# Side-chain recognition at a mixed strand and helix surface of BioD

How does a small protein satisfy exposed backbone polar groups while covering the nonpolar side chains around them? That is the problem posed by this site on the ATP-dependent dethiobiotin synthetase BioD from Enterobacterales, where a β-strand lies between helices. All structures and binding effects here are computed, and only experiment could confirm them.

The target sequence is: MKNCWFITGTDTDAGKTVATCGLLQAAAQRGWRAAGYKPVASGAEMTAEGLRNRDGLLLQRYSLSGLHYAEINPLTFAEATSPHIVSQAENRPVTAQAMSAGLQHLKTKADWIAVEGAGGWFTPLGEGFLYPEWVIREQLPVILVVGMKLGCINHALLTAEAIQASGQVLAAG

The starting 70-residue minibinder is: MSLLLKALEEAKKNGFTDDSEAIADFLDSDARLKFILVYEDEDGDENLYFFEVDEDGNIENLGYTTFRLD

Folding the sequences together gives this model.
Amino acid sequence: MKNCWFITGTDTDAGKTVATCGLLQAAAQRGWRAAGYKPVASGAEMTAEGLRNRDGLLLQRYSLSGLHYAEINPLTFAEATSPHIVSQAENRPVTAQAMSAGLQHLKTKADWIAVEGAGGWFTPLGEGFLYPEWVIREQLPVILVVGMKLGCINHALLTAEAIQASGQVLAAG
Amino acid sequence: MSLLLKALEEAKKNGFTDDSEAIADFLDSDARLKFILVYEDEDGDENLYFFEVDEDGNIENLGYTTFRLD
């Protein structure tokens, strides 16, 4: 049984983090050992304990107690730009293997996991590497977060079609 | 997609079950694609509308809750 969900959004500011935290709280109230996972994050600030992304800190707060920040957000970058760009600039490539290893680690501690994406569905993570490719590899069901604002219906329809098309490609393969 | 549009409009108008039990049904569903609509009101409160669309195009597990990041 998979209690592991990928949380994507119609764009960067669609409300992914607040929705993920709400889901984590609901899962915990139902008795699940819930954890948030943000494998890749940019726009982090340097602290005494290292780089910290605001979304990662919020996920840590709403996750089961005792998880270290790096267990929530292992690939953290300072510049507030696309993961593909910042990872290349810092010569710290984002790999599917690292993202999957972090997820498997959390599965040893949690029985309900929300994986928060970055940006939208087709966020580039590296050269020739888009976020959906990892989501498909991990076979994660998807929750699409839609910010209620001007244009949200169009964004939601376009994104939902892209997600559904990814599922059809998998079935054909 | 026309059913998705109807679900979005309905969520905008109504709100539905406001409690953790509605979220529970949403979480227990096996649907591979689910939706959360997020609306931040002028007071800074987050309003979450959640639902899914089944294989026949029907809206399932439709609910609403208010969430505050603390």
């Amino acid at each position: 049984m998979k209690n592991c969900w990928f949380i994507t959004g119609t764009d960067t500011d669609a409300g992914k983090t607040v929705a993920t935290c709400g889901l984590l709280q609901a899962a915990a109230q139902r008795g699940w050992r819930a954890a948030g996972y943000k494998p890749v994050a940019s726009g982090a600030e340097m602290t005494a304990e290292g780089l910290r992304n605001r979304d990662g800190l919020l996920l840590q707060r709403y996750s089961l107690s005792g998880l270290h920040y790096a267990e929530i957000n292992p690939l953290t970058f300072a510049e507030a730009t696309s993961p593909h760009i910042v990872s290349q600039a810092e010569n710290r490539p984002v790999t599917a293997q690292a993202m999957s290893a972090g997820l498997q680690h959390l599965k040893t501690k949690a029985d309900w996991i929300a994986v928060e994406g970055a940006g939208g569905w087709f966020t580039p993570l590296g050269e020739g590497f888009l976020y959906p490719e990892w989501v498909i590899r991990e076979q994660l069901p998807v929750i699409l977060v839609v910010g209620m604002k001007l244009g949200c219906i169009n964004h939601a329809l376009l994104t939902a079609e892209a997600i559904q098309a990814s599922g059809q490609v998998l079935a054909a393969g | 997609m026309s059913l998705l549009l109807k679900a979005l409009e309905e969520a905008k108008k109504n709100g539905f079950t406001d409690d953790s039990e509605a979220i529970a049904d949403f979480l227990d569903s096996d649907a591979r694609l689910k939706f959360i609509l997020v609306y931040e009101d002028e007071d800074g409160d987050e309003n979450l509308y959640f639902f899914e669309v089944d294989e026949d195009g029907n809206i399932e597990n439709l609910g609403y809750t208010t969430f505050r990041l603390d």

The binder's first strand pairs with the target's strand. Each trial alters the parent, the best design so far. Substituted residues belong to the binder, and the residues they contact belong to the target.

Trial 1. In p.Leu27Tyr + p.Leu69Val, the original Leu27 rests on target Ala26, Ala27 and Trp112, and Leu69 on Val18, Cys21, Leu58 and Tyr62. Predicted binding is essentially unchanged, and the parent stays. Tyr27 adds a hydrogen bond to the target's Leu23 backbone while Val69 loses packing, so gain and loss may cancel.

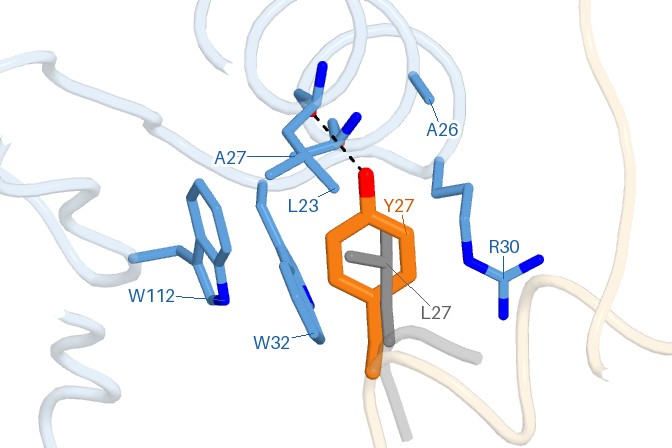
p.Leu27Tyr near target Leu23, Ala26, Arg30 and Trp112, with the old side chain gray, the new one orange and target residues blue. Only one of the repeated predictions is pictured each time, with dashes for its possible hydrogen bonds; some don't hold up in repeat predictions, and the text doesn't count them.

Trial 2. p.Ser20Tyr + p.Phe26Tyr replaces a serine without a steady partner and a ring lying against target Leu23 and Ile143. The pair is expected to make little difference and is not kept. Both tyrosines only graze the target, but binder Phe50 now meets Leu23, perhaps compensating.

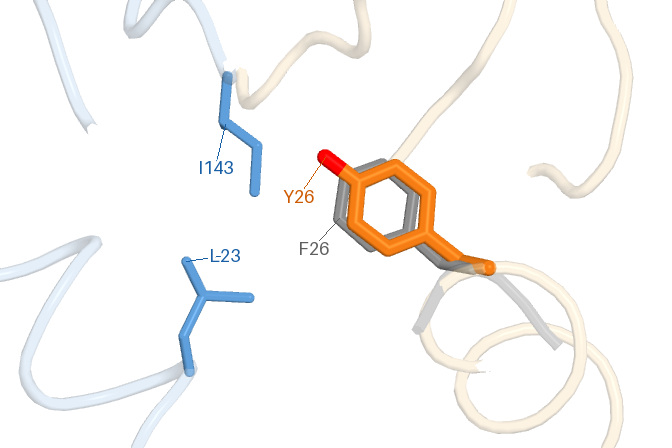
p.Phe26Tyr beside target Leu23 and Ile143.

Trial 3. The substitutions are p.Met1Ala + p.Leu33Val + p.Leu37Val + p.Val38Ala. Met1 skims target Leu157, Leu33 contacts Val142, Ile163 and Gln164, Leu37 covers Val146 and Met148, and Val38 meets Gly15 and Val18. The set is predicted to weaken binding. Ala38 keeps the backbone hydrogen bonds, but all the shortened strand residues lose packing, suggesting that strand pairing needs side-chain support.

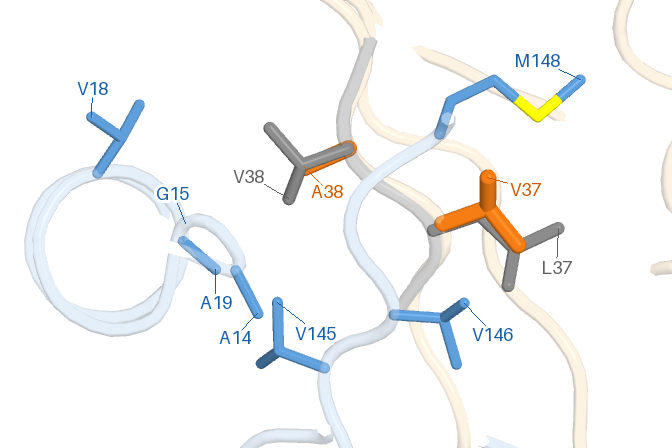
p.Val38Ala and p.Leu37Val near target Gly15, Val18, Val146 and Met148.

Trial 4. p.Leu33Ala + p.Lys34Phe + p.Leu37Gln + p.Phe67Leu revisits Leu33 and Leu37, and alters Lys34, against target Trp5, and Phe67, against Val18, Cys21, Gly22, Gln25 and Tyr62. These changes are expected to hurt greatly. No reliable binding arrangement emerges. Lost nonpolar bulk is a plausible cause, though no single substitution can be blamed.

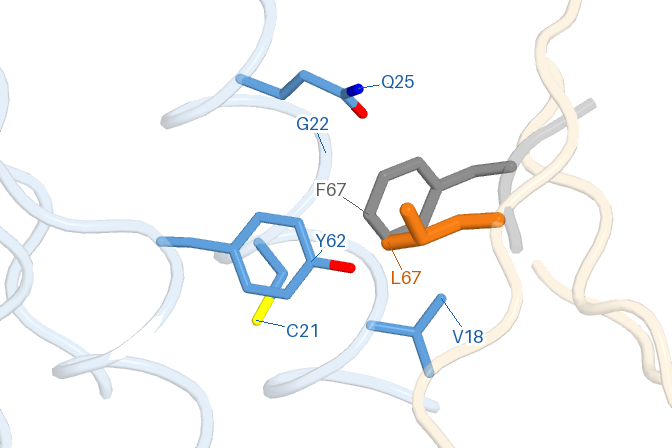
p.Phe67Leu with target Val18, Cys21, Gly22, Gln25 and Tyr62.

Trial 5. In p.Leu5Ile + p.Phe26Tyr + p.Leu33Tyr + p.Tyr39Ile, the outgoing residues touch, respectively, target Ile153, the Leu23 patch, the Ile163 patch and Met148. The variant is predicted to bind much more weakly. Tyr33 hydrogen-bonds to Gln164 but leaves Val142 and Ile163, and binder Arg32 and Lys34 lose their backbone bonds to Val142. Accommodating the hydroxyl may pry open this end of the strand pair.

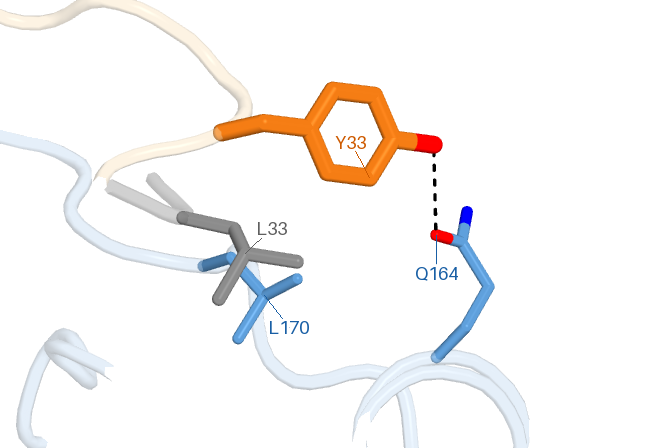
p.Leu33Tyr near target Gln164 and Leu170, with the old binder laid onto the new pose.

Trial 6. p.Leu48Lys + p.Phe67Asn exchanges a leucine that brushes target Val18 and Ala19, and the ring lying over Gly22. The pair is predicted to destabilize the complex severely. Lys48 stays marginal, Asn67 finds no lasting partner, and packing elsewhere loosens. A small amide probably cannot cover the flat helix surface that glycine leaves exposed.

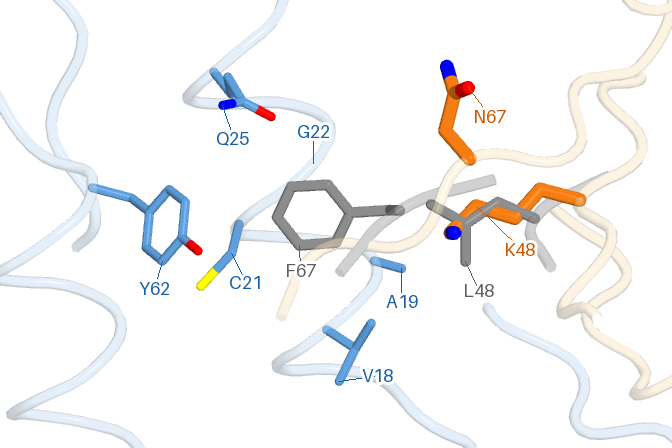
p.Phe67Asn and p.Leu48Lys near target Val18, Ala19, Gly22 and Tyr62.

Trial 7. Here the substitutions are p.Leu8Ile + p.Phe35Val + p.Leu48Glu + p.Asp70Leu. Leu8 contacts target Ile153, Phe35 meets Leu144 and Ala160, Leu48 skims Val18 and Ala19, and Asp70's backbone bonds to Arg61 and Tyr62. Binding is predicted to weaken sharply. Ile8 and Leu70 preserve the old contacts, Val35 and Glu48 make only glancing ones, and binder Arg32 loses its backbone bond to Val142. The contacts single out no cause.

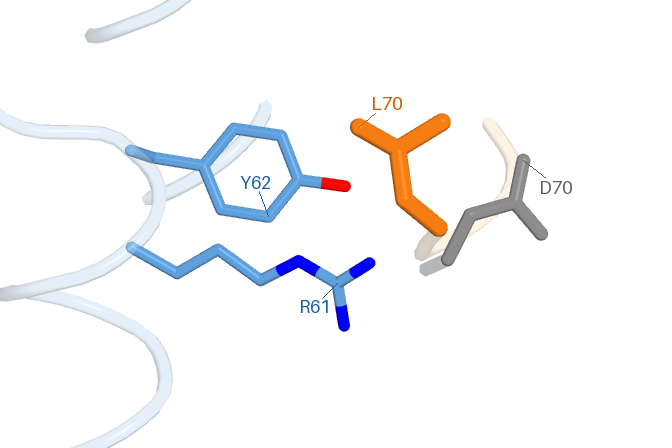
p.Asp70Leu beside target Arg61 and Tyr62.

Trial 8. p.Asp28Glu + p.Ala31Gln + p.Leu33Phe + p.Leu48Gln changes a salt-bridge partner of target Arg30, an alanine grazing Trp5 and Pro141, the leucine on Ile163, and the peripheral Leu48. The set is predicted to strengthen binding and becomes the parent. Glu28 keeps the salt bridge, both glutamines remain marginal, and Phe33 spans Leu144, Ala160, Ile163 and Gln164. Better filling of this largely nonpolar hollow is a likely contributor, although the ring is not tested alone.

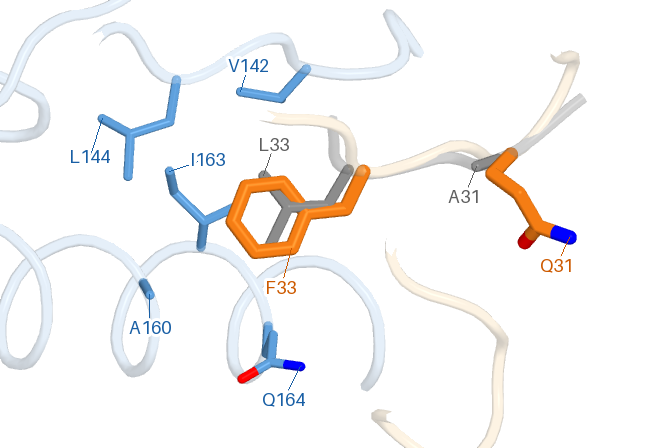
p.Leu33Phe and p.Ala31Gln, with target Val142, Leu144, Ala160, Ile163 and Gln164.

Trial 9. p.Ile36Tyr + p.Leu37Val + p.Phe67Trp + p.Asp70Asn acts on Ile36, against target Leu23 and Ile143, on Leu37 and Phe67 at their earlier sites, and on Asp70, now salt-bridged to Arg61. The combination is expected to hurt badly. The model yields no dependable complex. The larger rings may crowd their sites, and asparagine lacks the charge for a salt bridge.

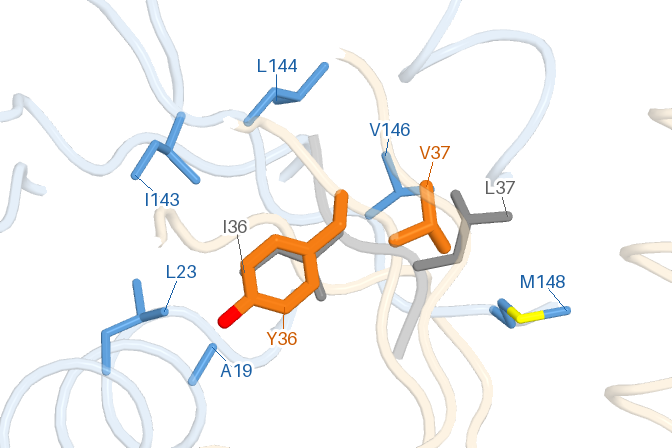
p.Ile36Tyr and p.Leu37Val near target Leu23, Ile143, Val146 and Met148, with the variant laid onto the earlier design's pose.

Trial 10. In p.Met1Val + p.Asp30Met + p.Tyr39Phe + p.Phe67Gln, Met1 starts against target Leu157, Asp30 just reaches Trp5, Tyr39 lies on Met148, and Phe67 covers Gly22 and its neighbors. Much weaker binding is predicted, with no trustworthy pose. Losing Phe67 is the leading suspect, since every variant lacking it so far fares poorly.

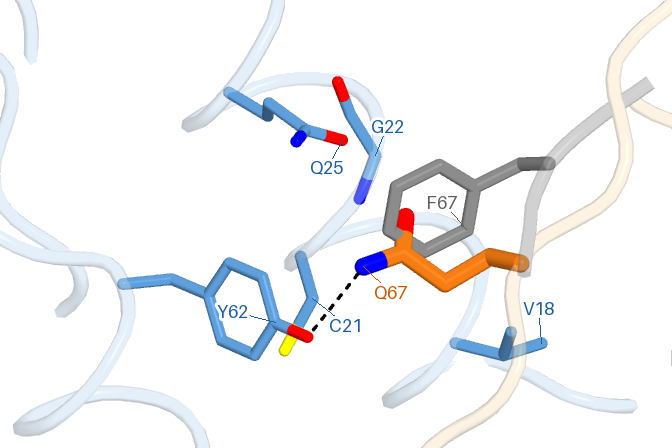
p.Phe67Gln with target Val18, Cys21, Gly22, Gln25 and Tyr62.

Trial 11. p.Met1Ile + p.Leu27Ser replaces the methionine on target Leu157 and the leucine on Ala26 and Trp112. This is predicted to destabilize the complex greatly. Ile1 retains its contact, but Ser27 abandons its patch, and the salt bridge from binder Glu28 to Arg30 disappears. Serine is probably too small and polar to seat the binder's second helix.

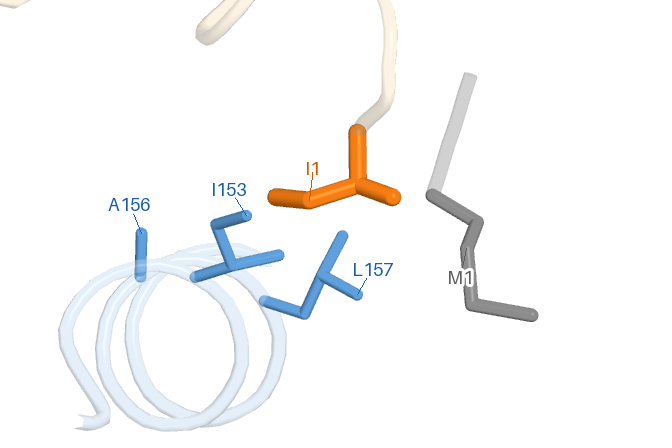
p.Met1Ile near target Ile153, Ala156 and Leu157.

Trial 12. p.Ala24His + p.Phe35Val alters an alanine touching target Arg30 and a ring resting on Leu144. The variant is predicted to bind more tightly and becomes the parent. His24 reaches both Ala26 and Arg30, Val35 makes only light contact, and binder Leu5 regains Ile153. Histidine may extend the helix contact while valine makes room near binder Phe33. Val35 also appears in trial 7, so its effect may depend on its companions.

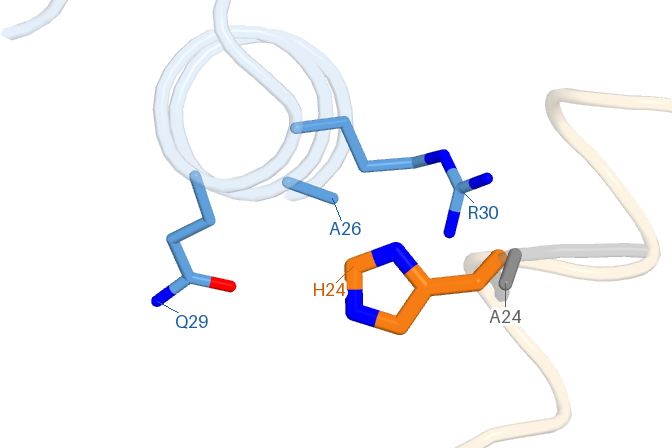
p.Ala24His beside target Ala26, Gln29 and Arg30.

Trial 13. The set is p.Leu8Trp + p.Phe33Val + p.Lys34Val + p.Glu46Tyr. Leu8 touches target Ile153, Phe33 fills the hollow around Ile163, Lys34 meets Trp5 and Ile143, and Glu46 meets Val18. It is predicted to weaken binding greatly. Val34 and Tyr46 keep their partners, but Trp8 shifts to Met148, Val33 holds only Ile163, and binder Arg32 loses Gln139, Pro141 and Ala171. An underfilled hollow probably loosens the adjoining binder loop.

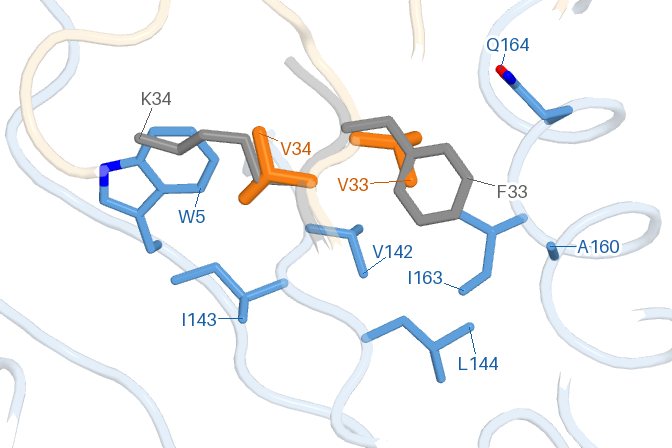
p.Lys34Val and p.Phe33Val near target Trp5, Ile143, Leu144 and Ile163.

Trial 14. p.His24Gln + p.Phe33Leu + p.Val38Glu + p.Glu46Tyr replaces residues contacting, respectively, target Ala26 and Arg30, the Ile163 hollow, Val145 and Val18. The changes are expected to hurt. Gln24 hydrogen-bonds to Arg30, Glu38 lies against Val18 and Ala19, and Tyr46 keeps Val18, but Leu33 merely brushes Val142 and Leu144. Lost ring packing and a charge in nonpolar surroundings may outweigh the new bond.

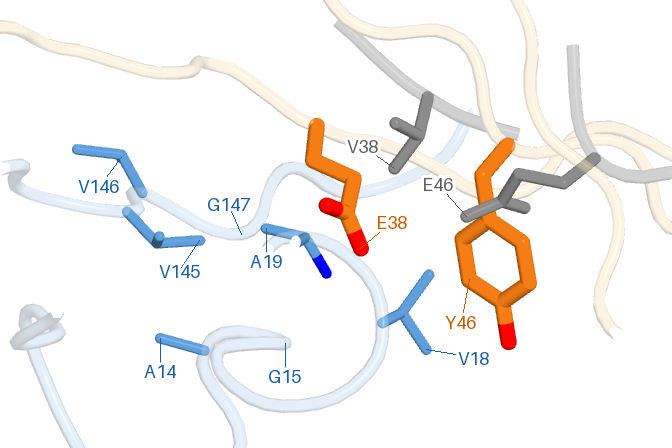
p.Val38Glu and p.Glu46Tyr near target Val18, Ala19 and Val145.

Trial 15. In p.Leu27His + p.Glu28Lys + p.Phe33Val + p.Glu46Ile, Leu27 starts on target Ala26, Ala27 and Trp112, Glu28 pairs with Arg30, Phe33 occupies its hollow, and Glu46 touches Val18. The complex is predicted to be strongly destabilized, and no convincing pose results. Lys28 would face a like charge, probably compounding poorer nonpolar packing at positions 27 and 33.

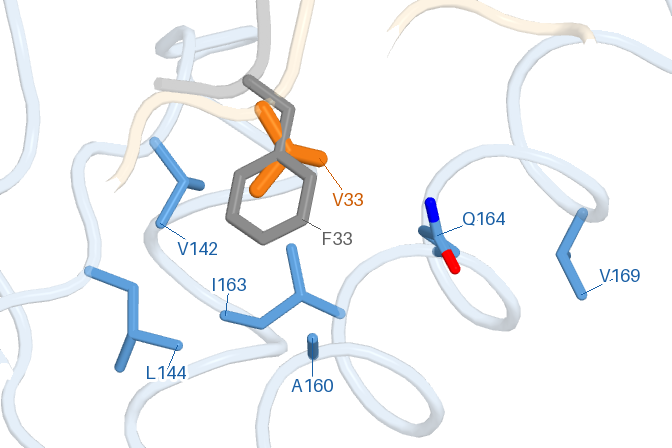
p.Phe33Val with target Val142, Leu144, Ala160, Ile163, Gln164 and Val169.

The best design comes from trial 12 and carries p.Ala24His + p.Asp28Glu + p.Ala31Gln + p.Leu33Phe + p.Phe35Val + p.Leu48Gln. It is predicted to bind much more tightly than the start, with a confidently modelled interface.

Its sequence is: MSLLLKALEEAKKNGFTDDSEAIHDFLESDQRFKVILVYEDEDGDENQYFFEVDEDGNIENLGYTTFRLD

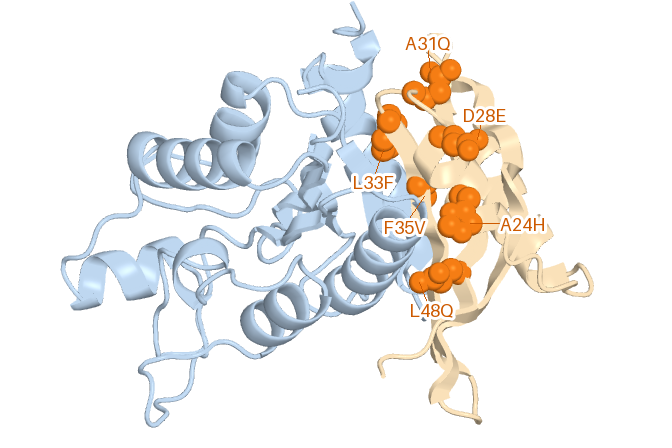
The whole final complex, with the target pale blue, the binder pale orange and side chains that differ from the start as orange spheres.

The predictions favor a binder whose residues 32 to 38 pair through their backbone with target Val142 to Met148, supported by nonpolar side chains such as binder Ile36, Leu37 and Val38. They favor phenylalanine at binder position 33, in the hollow around target Leu144 and Ile163, and at 67, over target Gly22. On the binder's second helix, they favor histidine at 24, a sizeable hydrophobic residue at 27 facing target Trp112, and an acid at 28 facing target Arg30.

Because substitutions come in groups, individual assignments remain inferences. The models argue against shrinking or hydroxylating binder Phe33, replacing Phe67, putting serine or histidine at 27, reversing the charge at 28, and adding charge at 38 or 48. A new hydrogen bond appears to be poor compensation for uncovering a nonpolar patch.